# A nanobody interface on a family 104 glycoside hydrolase

The surface covered by the nanobody combined charged helical residues with loops bearing aromatic and polar side chains. It belonged to a glycoside hydrolase family 104 protein from Hyphomicrobiales. All structures and effects on binding were computed rather than measured.

Target sequence: MDKTVPAGAAILLDFIGDIEAPRGYDVIYGNNQNKLPIPITNMTIGKLIDAQASFTKRFKSSASGRYQFMRATLQDLSRELGLRGTQVFDANLQDRLAFYLLKRRGYDDYVSGKISRAEFGKRLAQEWASLPVLAAVKGAHRDLKRGQSYYAGDPLNKSLVSPEKVEAVLDRVKTAPSGVTSMPVGVPVPQSSTSFWASVFAAIAAFFGGGK

Starting nanobody: QVQLQESGGGLVQAGGSLRLSCTTSGFTLSTSTMSWFRQAPGEEREFVGEISWSGSSTRYADSVKGRFTISRDNAKNTFYLQMNSLKTEDTAVYYCARRLSMFSDYDSELFYDPWGQGTQVTVSS

Backbone model:
Amino acid sequence: MDKTVPAGAAILLDFIGDIEAPRGYDVIYGNNQNKLPIPITNMTIGKLIDAQASFTKRFKSSASGRYQFMRATLQDLSRELGLRGTQVFDANLQDRLAFYLLKRRGYDDYVSGKISRAEFGKRLAQEWASLPVLAAVKGAHRDLKRGQSYYAGDPLNKSLVSPEKVEAVLDRVKTAPSGVTSMPVGVPVPQSSTSFWASVFAAIAAFFGGGK
Amino acid sequence: QVQLQESGGGLVQAGGSLRLSCTTSGFTLSTSTMSWFRQAPGEEREFVGEISWSGSSTRYADSVKGRFTISRDNAKNTFYLQMNSLKTEDTAVYYCARRLSMFSDYDSELFYDPWGQGTQVTVSS
């Protein structure tokens, strides 16, 4: 786990990663990582995005890494965060990118109490289809019950974990000691992690839409 | 309330152009993947095209590729469908939808919530 990820977020990302890619950071969809010339953690992010163009045809999905990043998602993250194509797609970069996705789904609002556990759990279930909804939800096509995938009715998407287990993890996330959730502005030597979090805070400030 | 509202539909001659708008509220447009669908009378709703949440990636149905362009204006909470070289078979109700799922490798209506009310496009010969 990257050391710049807060302790609460690290608990949640380890839980998600164990569900999405239990074999680790080199996993690609369908466990086809042994068909690659090198591990994805040894690729630059630019090289990985280029390789992902073929993964859908070869392996049925572009999903890559611990958190199963789609090609379009990595392209968007690269543009949004100003990532250099020469950055290695190592475990630390994967953890930081996944934490950015948690923040987009309301991680800070959950740990501050602005949104409920059930609401944050729903947003996680929207992001990762393997996670269940924690309470009844009115869906676009039908109502969902506690423990169902957000995408129930699709034969390929089902919950892989109980709602009780997700709730226990989210309670641990909320009670975790405060970690480094703010990055210093104006750090003189750009390290990839420091520069990364400066970009994340700028992007989140631009994305503030009100907490209704 | 998360809401979507389409506008800009109407009657247009074949070979003409039309621009549809989708105005969004109750969510952050710049963090959402957005799609266009259409439905002709008596047919199932079909995918038209999609723009990723950062705007870095677009994809289109083969039937519209090269003629239709999706764009967004995050400052106005609006995304667009520019339709050029319109054909009579483009006649349909056009819907915008927010994509909730990160699955970009196949389509399902279950991956979208909410949907707009739709806007009619009619292409005359």

Numbering ran sequentially along each chain, without an antibody scheme. Every substitution was in the binder's complementarity-determining regions (CDRs).

## CDR2 and CDR3

The first variant changed serine 52 to lysine, methionine 102 to tyrosine and phenylalanine 111 to tyrosine. The serine had hydrogen-bonded to target Asp76, while the others lay against target Glu127 and Tyr151, respectively. Incorporating these substitutions was predicted to leave affinity about the same, so the starting design remained the running best. Lys52 formed a salt bridge with target Asp76, Tyr102 met target Ala72, and Tyr111 hydrogen-bonded to target Asp154. Losing the bond from binder Ser101 to target Tyr151 may have offset these additions.

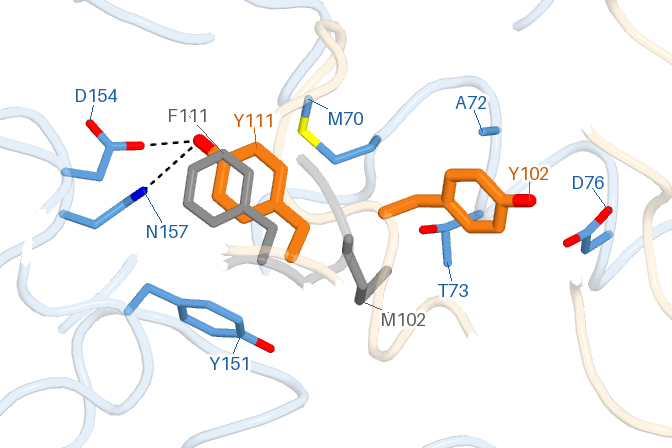
Methionine 102 and phenylalanine 111 to tyrosine (old gray, new orange), with target Ala72, Tyr151 and Asp154 in blue. Throughout, dashed lines are the polar contacts of just the one model drawn; the text follows the consensus of the predictions, so the two can differ.

Next came serine 54 to asparagine, phenylalanine 103 to aspartate and tyrosine 112 to arginine. The originals had respectively hydrogen-bonded to target Asp76, rested on target Ala129 and grazed target Ala140 and His141. In the model, this combination appeared to leave the nanobody far worse at binding, and it was dropped. No reliable placement emerged to explain why.

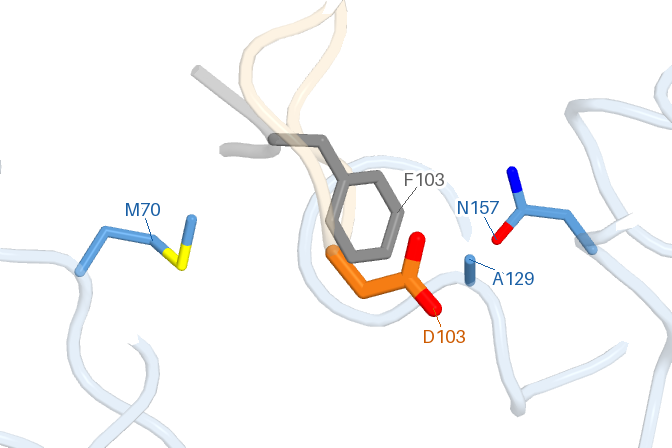
Phenylalanine 103 to aspartate, overlaid on the earlier pose near target Met70 and Ala129.

Glycine 55 to proline, serine 104 to lysine and glutamate 109 to arginine were evaluated together. The glycine had lacked steady contacts, the serine had brushed target Met70, and the glutamate's backbone had hydrogen-bonded to target His141. This variant was predicted to bind far more weakly than the running best and was discarded. Its position was uncertain, though a constrained CDR2 backbone or the added positive charge could have contributed.

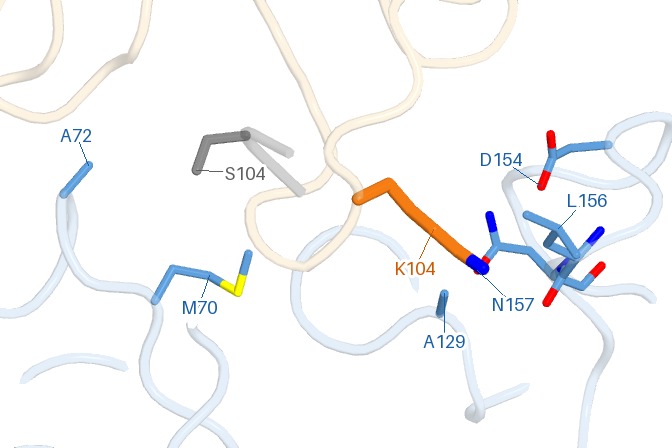
Serine 104 to lysine, overlaid on the earlier pose near target Met70 and Asp154.

## CDR1 and the centre of CDR3

Threonine 31 to glycine was paired with serine 108 to arginine. The threonine had touched target Phe207 and bonded through its backbone to target Arg104, while the serine scarcely reached target Asp154. Per the model, the pair probably boosted affinity, and it became the running best. Gly31 kept the backbone bond, and Arg108 formed a salt bridge with target Asp154, a plausible source of the gain. The binder also shifted, pairing its Arg59 with target Asp76 and its Ser101 with the backbone of target Glu127.

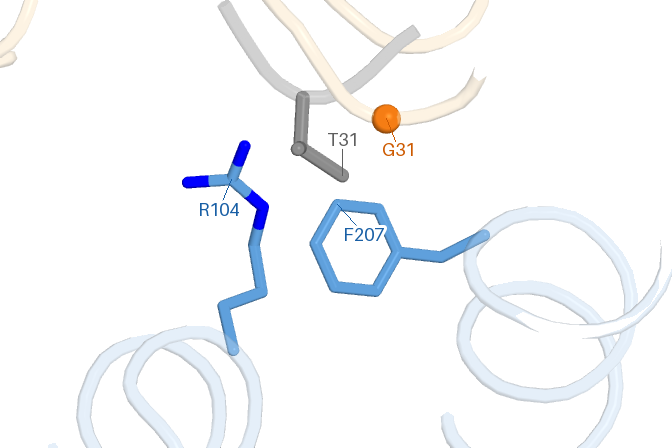
Threonine 31 to glycine beside target Arg104 and Phe207.

Another variant changed serine 56 to aspartate and phenylalanine 103 to tryptophan. The serine had skimmed target Arg79 and Glu80, while the phenylalanine now sat among target Gln68, Phe69, Leu101, Glu127 and Trp128. Incorporating both was predicted to reduce affinity sharply, and neither was kept. Without a dependable complex, the cause remained unresolved.

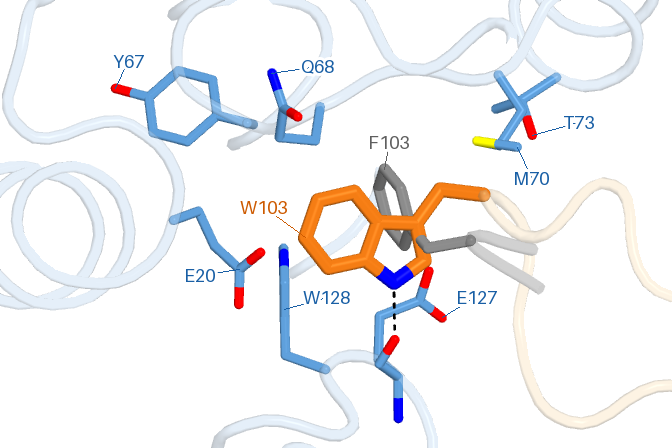
Phenylalanine 103 to tryptophan among target Tyr67, Gln68, Glu127 and Trp128.

Phenylalanine 103 to tryptophan was then combined with serine 101 to tyrosine, replacing a hydroxyl bonded to the backbone of target Glu127. The modelled nanobody appeared worse at binding and was set aside. Trp103 occupied the same pocket and hydrogen-bonded to target Glu127, but Tyr101 lay against target Ala129, Tyr151 and Asn157. The ring was perhaps too large to reproduce serine's close backbone bond.

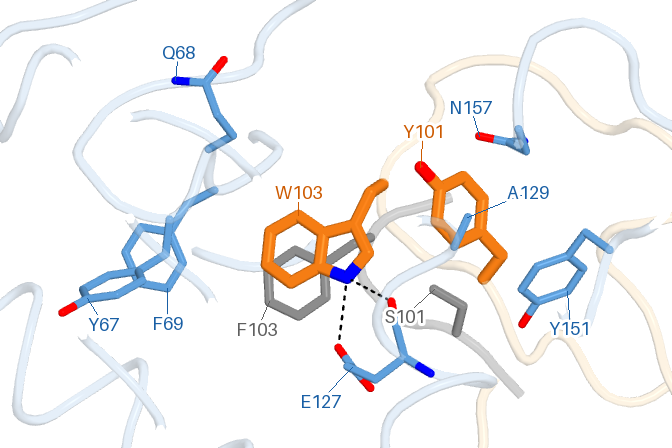
Phenylalanine 103 to tryptophan and serine 101 to tyrosine near target Phe69, Glu127 and Tyr151.

## The helical face and the Asp154 loop

Tryptophan 53 to aspartate, serine 57 to histidine and phenylalanine 111 to tyrosine were evaluated next. On the target, the tryptophan had covered Leu77, Glu80, Tyr100 and Arg104, the serine Arg79, and the phenylalanine Tyr151 and Asn157. Predicted binding was weaker than for the running best, which stood. Asp53 gained a salt bridge to target Arg104 but approached the like-charged target Glu80. Repulsion and lost aromatic packing may have outweighed new hydrogen bonds from binder His57 and Tyr111.

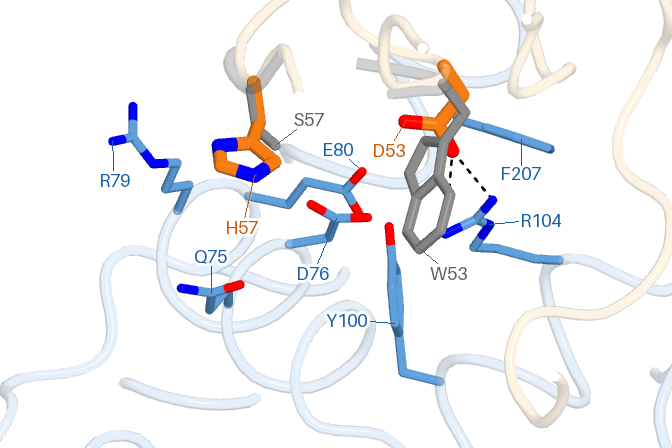
Tryptophan 53 to aspartate and serine 57 to histidine near target Arg79, Glu80 and Arg104.

Serine 30 to tyrosine and glycine 31 to tyrosine accompanied leucine 100 to aspartate. The serine had grazed target Phe207, the glycine had bonded to target Arg104, and the leucine had contacted target Arg105, Gln126 and Tyr150. Per the model, these substitutions probably lowered affinity greatly, and they were dropped. No trustworthy pose resulted, leaving crowding in CDR1 or burial of a charge as conjectures.

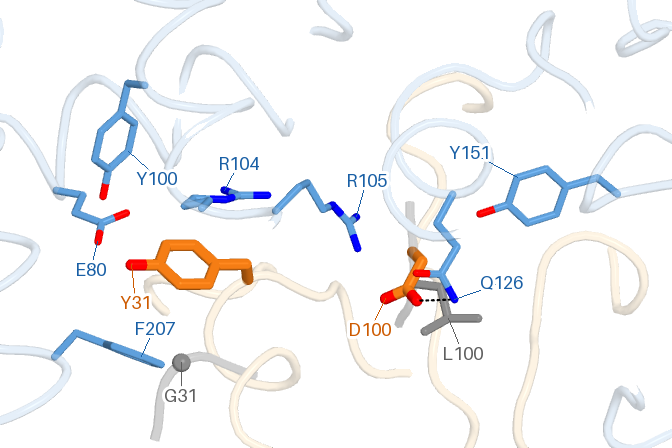
Leucine 100 to aspartate and glycine 31 to tyrosine near target Arg104, Arg105 and Gln126.

Arginine 108 to serine and leucine 110 to isoleucine replaced the salt bridge partner of target Asp154 and a side chain resting on target His141, Tyr151 and Asp154. Incorporating them was expected to reduce affinity, so the running best stayed. The binder shifted, Ser108 found no stable partner, and Ile110 made only glancing contact. This supported a role for the salt bridge, although the altered branching at 110 could also have mattered.

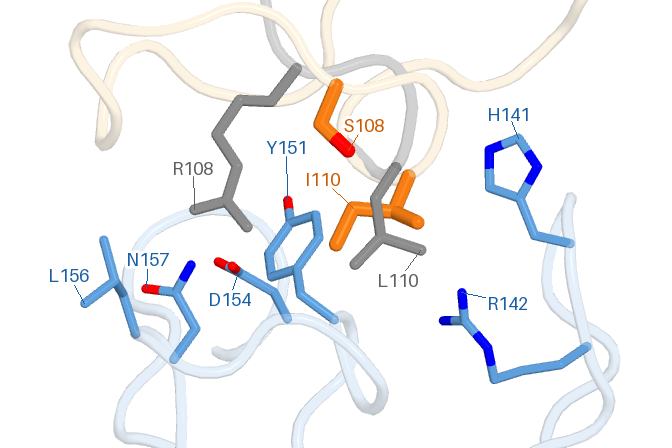
Leucine 110 to isoleucine and arginine 108 to serine near target His141, Tyr151 and Asp154.

Serine 32 to tyrosine altered a residue that had only brushed target Phe207. In the model, this substitution appeared to leave the nanobody better at binding, and it was carried forward. Tyr32 lay against target Arg105, probably because its ring offered the arginine a broad surface that serine could not.

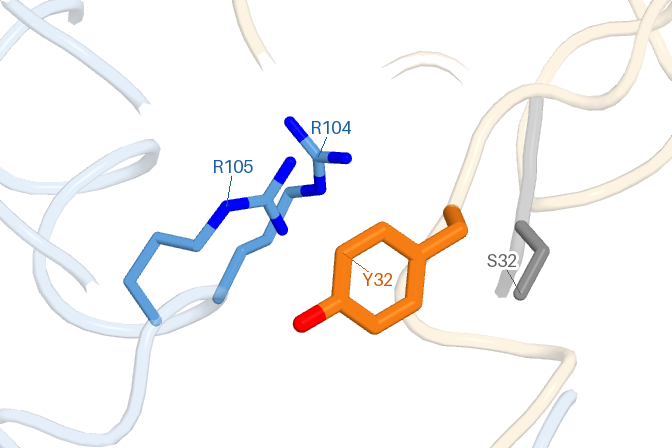
Serine 32 to tyrosine beside target Arg104 and Arg105.

## The length of CDR3 and the CDR2 serines

The following variant changed aspartate 105 to glutamate, tyrosine 106 to serine and phenylalanine 111 to tyrosine. These residues had respectively grazed target Met70 and leaned on target Ala72 and Tyr151. On evaluation, it was predicted to bind more strongly and became the running best. Glu105 hydrogen-bonded to target Ser62 and packed against target Met70, plausibly through its longer reach. Ser106 made no lasting contact, while Tyr111 added hydrogen bonds to target Asp154 and Asn157. Their contributions could not be separated.

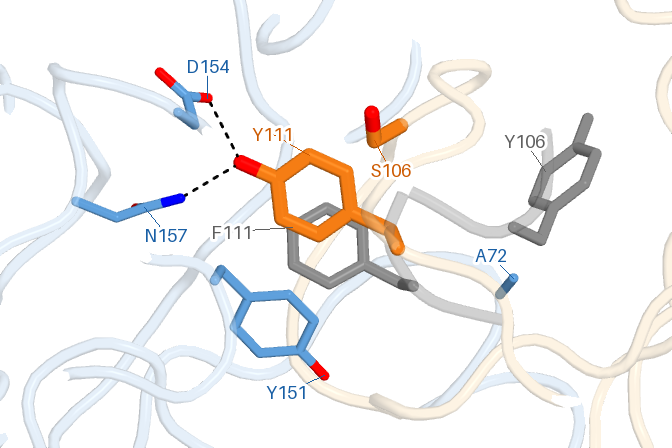
Phenylalanine 111 to tyrosine and tyrosine 106 to serine near target Ala72, Asp154 and Asn157.

Serine 54 to aspartate, serine 101 to alanine and arginine 108 to serine came next. The first had bonded to target Asp76 and Arg79, the second to target Glu127, and the third to target Asp154. Per the model, affinity probably fell steeply, and the variant was discarded. It could not be placed reliably, perhaps because it removed polar anchors while bringing an acid toward target Asp76.

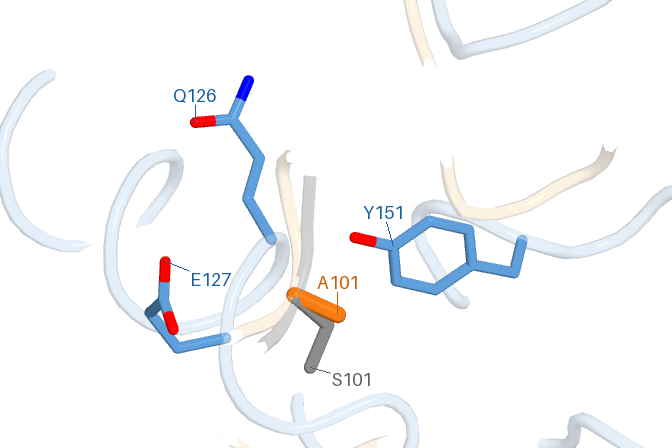
Serine 101 to alanine near target Gln126, Glu127 and Tyr151.

Serine 54 to tyrosine was combined with leucine 100 to tyrosine and glutamate 109 to aspartate. The serine had made those same bonds, the leucine had touched target Gln126, Tyr150 and Tyr151, and the glutamate's backbone had bonded to target His141. Incorporating these changes was predicted to reduce affinity greatly, and none was retained. In a shifted pose, Tyr54 met target Asp76 without hydrogen bonds, binder Tyr100 hardly reached target Tyr151, and Asp109 lost steady contact. The rings may have been too bulky for these sites.

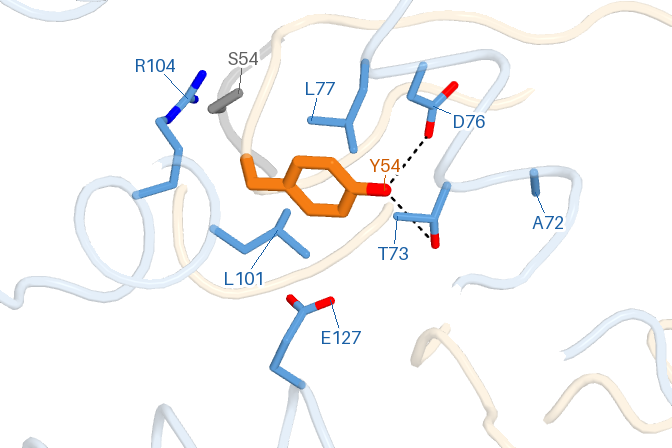
Serine 54 to tyrosine near target Asp76 and Leu77, with the old binder overlaid on the new pose.

Threonine 33 to serine, leucine 100 to proline and tyrosine 111 to methionine formed another variant. The threonine had lacked a steady partner, the leucine had packed as before, and the tyrosine had contacted target Tyr151, Asp154 and Asn157. The modelled nanobody appeared better at binding and became the running best. Ser33 remained unengaged, Pro100 touched target Gln126, and Met111 rested on target Tyr151 without tyrosine's hydrogen bonds. Binder Glu105 gained a bond to target Ser61. The contacts did not readily explain the improvement, though proline may have stiffened CDR3 favorably.

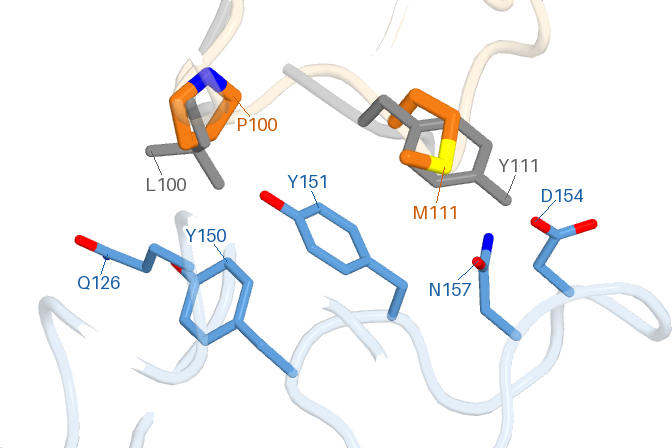
Leucine 100 to proline and tyrosine 111 to methionine near target Gln126, Tyr150 and Tyr151.

Serine 56 to aspartate, glutamate 109 to leucine and tyrosine 112 to leucine were evaluated together. The serine had hydrogen-bonded to target Asp76 and touched target Gln75 and Arg79, while the others bonded through their backbones to target His141. This variant was predicted to bind far more weakly than the running best and was dropped. Asp56 formed a salt bridge with target Arg79 but lost the bonds to target Asp76, and neither leucine held a contact. The new charge pair apparently could not compensate.

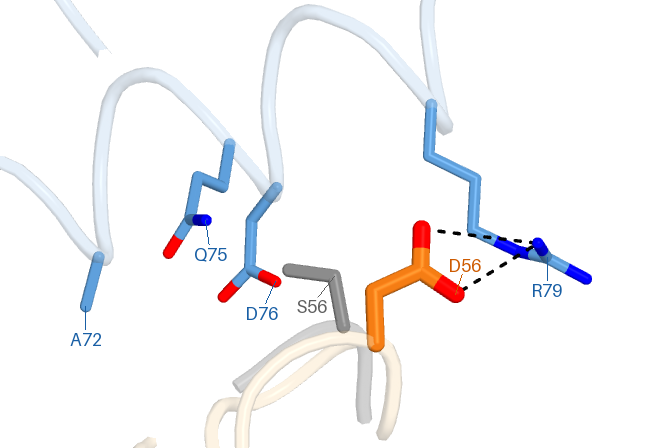
Serine 56 to aspartate near target Gln75, Asp76 and Arg79.

## The complete interface

The best design overall carried Gly31, Tyr32, Ser33, Pro100, Glu105, Ser106, Arg108 and Met111, and was predicted to bind far better than the starting nanobody.

Final sequence: QVQLQESGGGLVQAGGSLRLSCTTSGFTLSGYSMSWFRQAPGEEREFVGEISWSGSSTRYADSVKGRFTISRDNAKNTFYLQMNSLKTEDTAVYYCARRPSMFSESDRELMYDPWGQGTQVTVSS

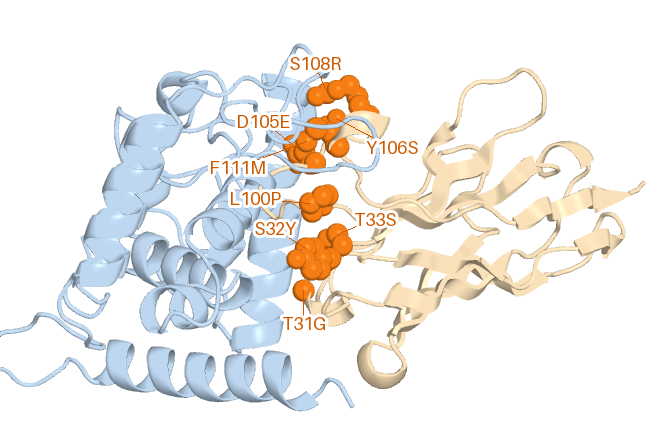
The final complex, with the target pale blue, the binder pale orange and the substituted side chains as orange spheres.

The predictions favored small hydroxyl side chains at binder positions 52, 54 and 56 around target Asp76, with aromatic rings at 53 against the helical face and at 32 against target Arg105. In CDR3, they favored serine at 101 for the backbone of target Glu127, phenylalanine at 103 for the largely hydrophobic pocket, glutamate at 105 for target Thr56, Ser61 and Ser62, and arginine at 108 for target Asp154. Leucine at 110 and methionine at 111 supplied packing, flanked by backbone bonds to target His141.

Variants with weaker predicted binding included those with acids in CDR2, bulky rings at 54, 100 or 101, or replacements for binder Phe103 or Glu109. These were the changes to avoid, with the caveat that each had been tried only alongside others.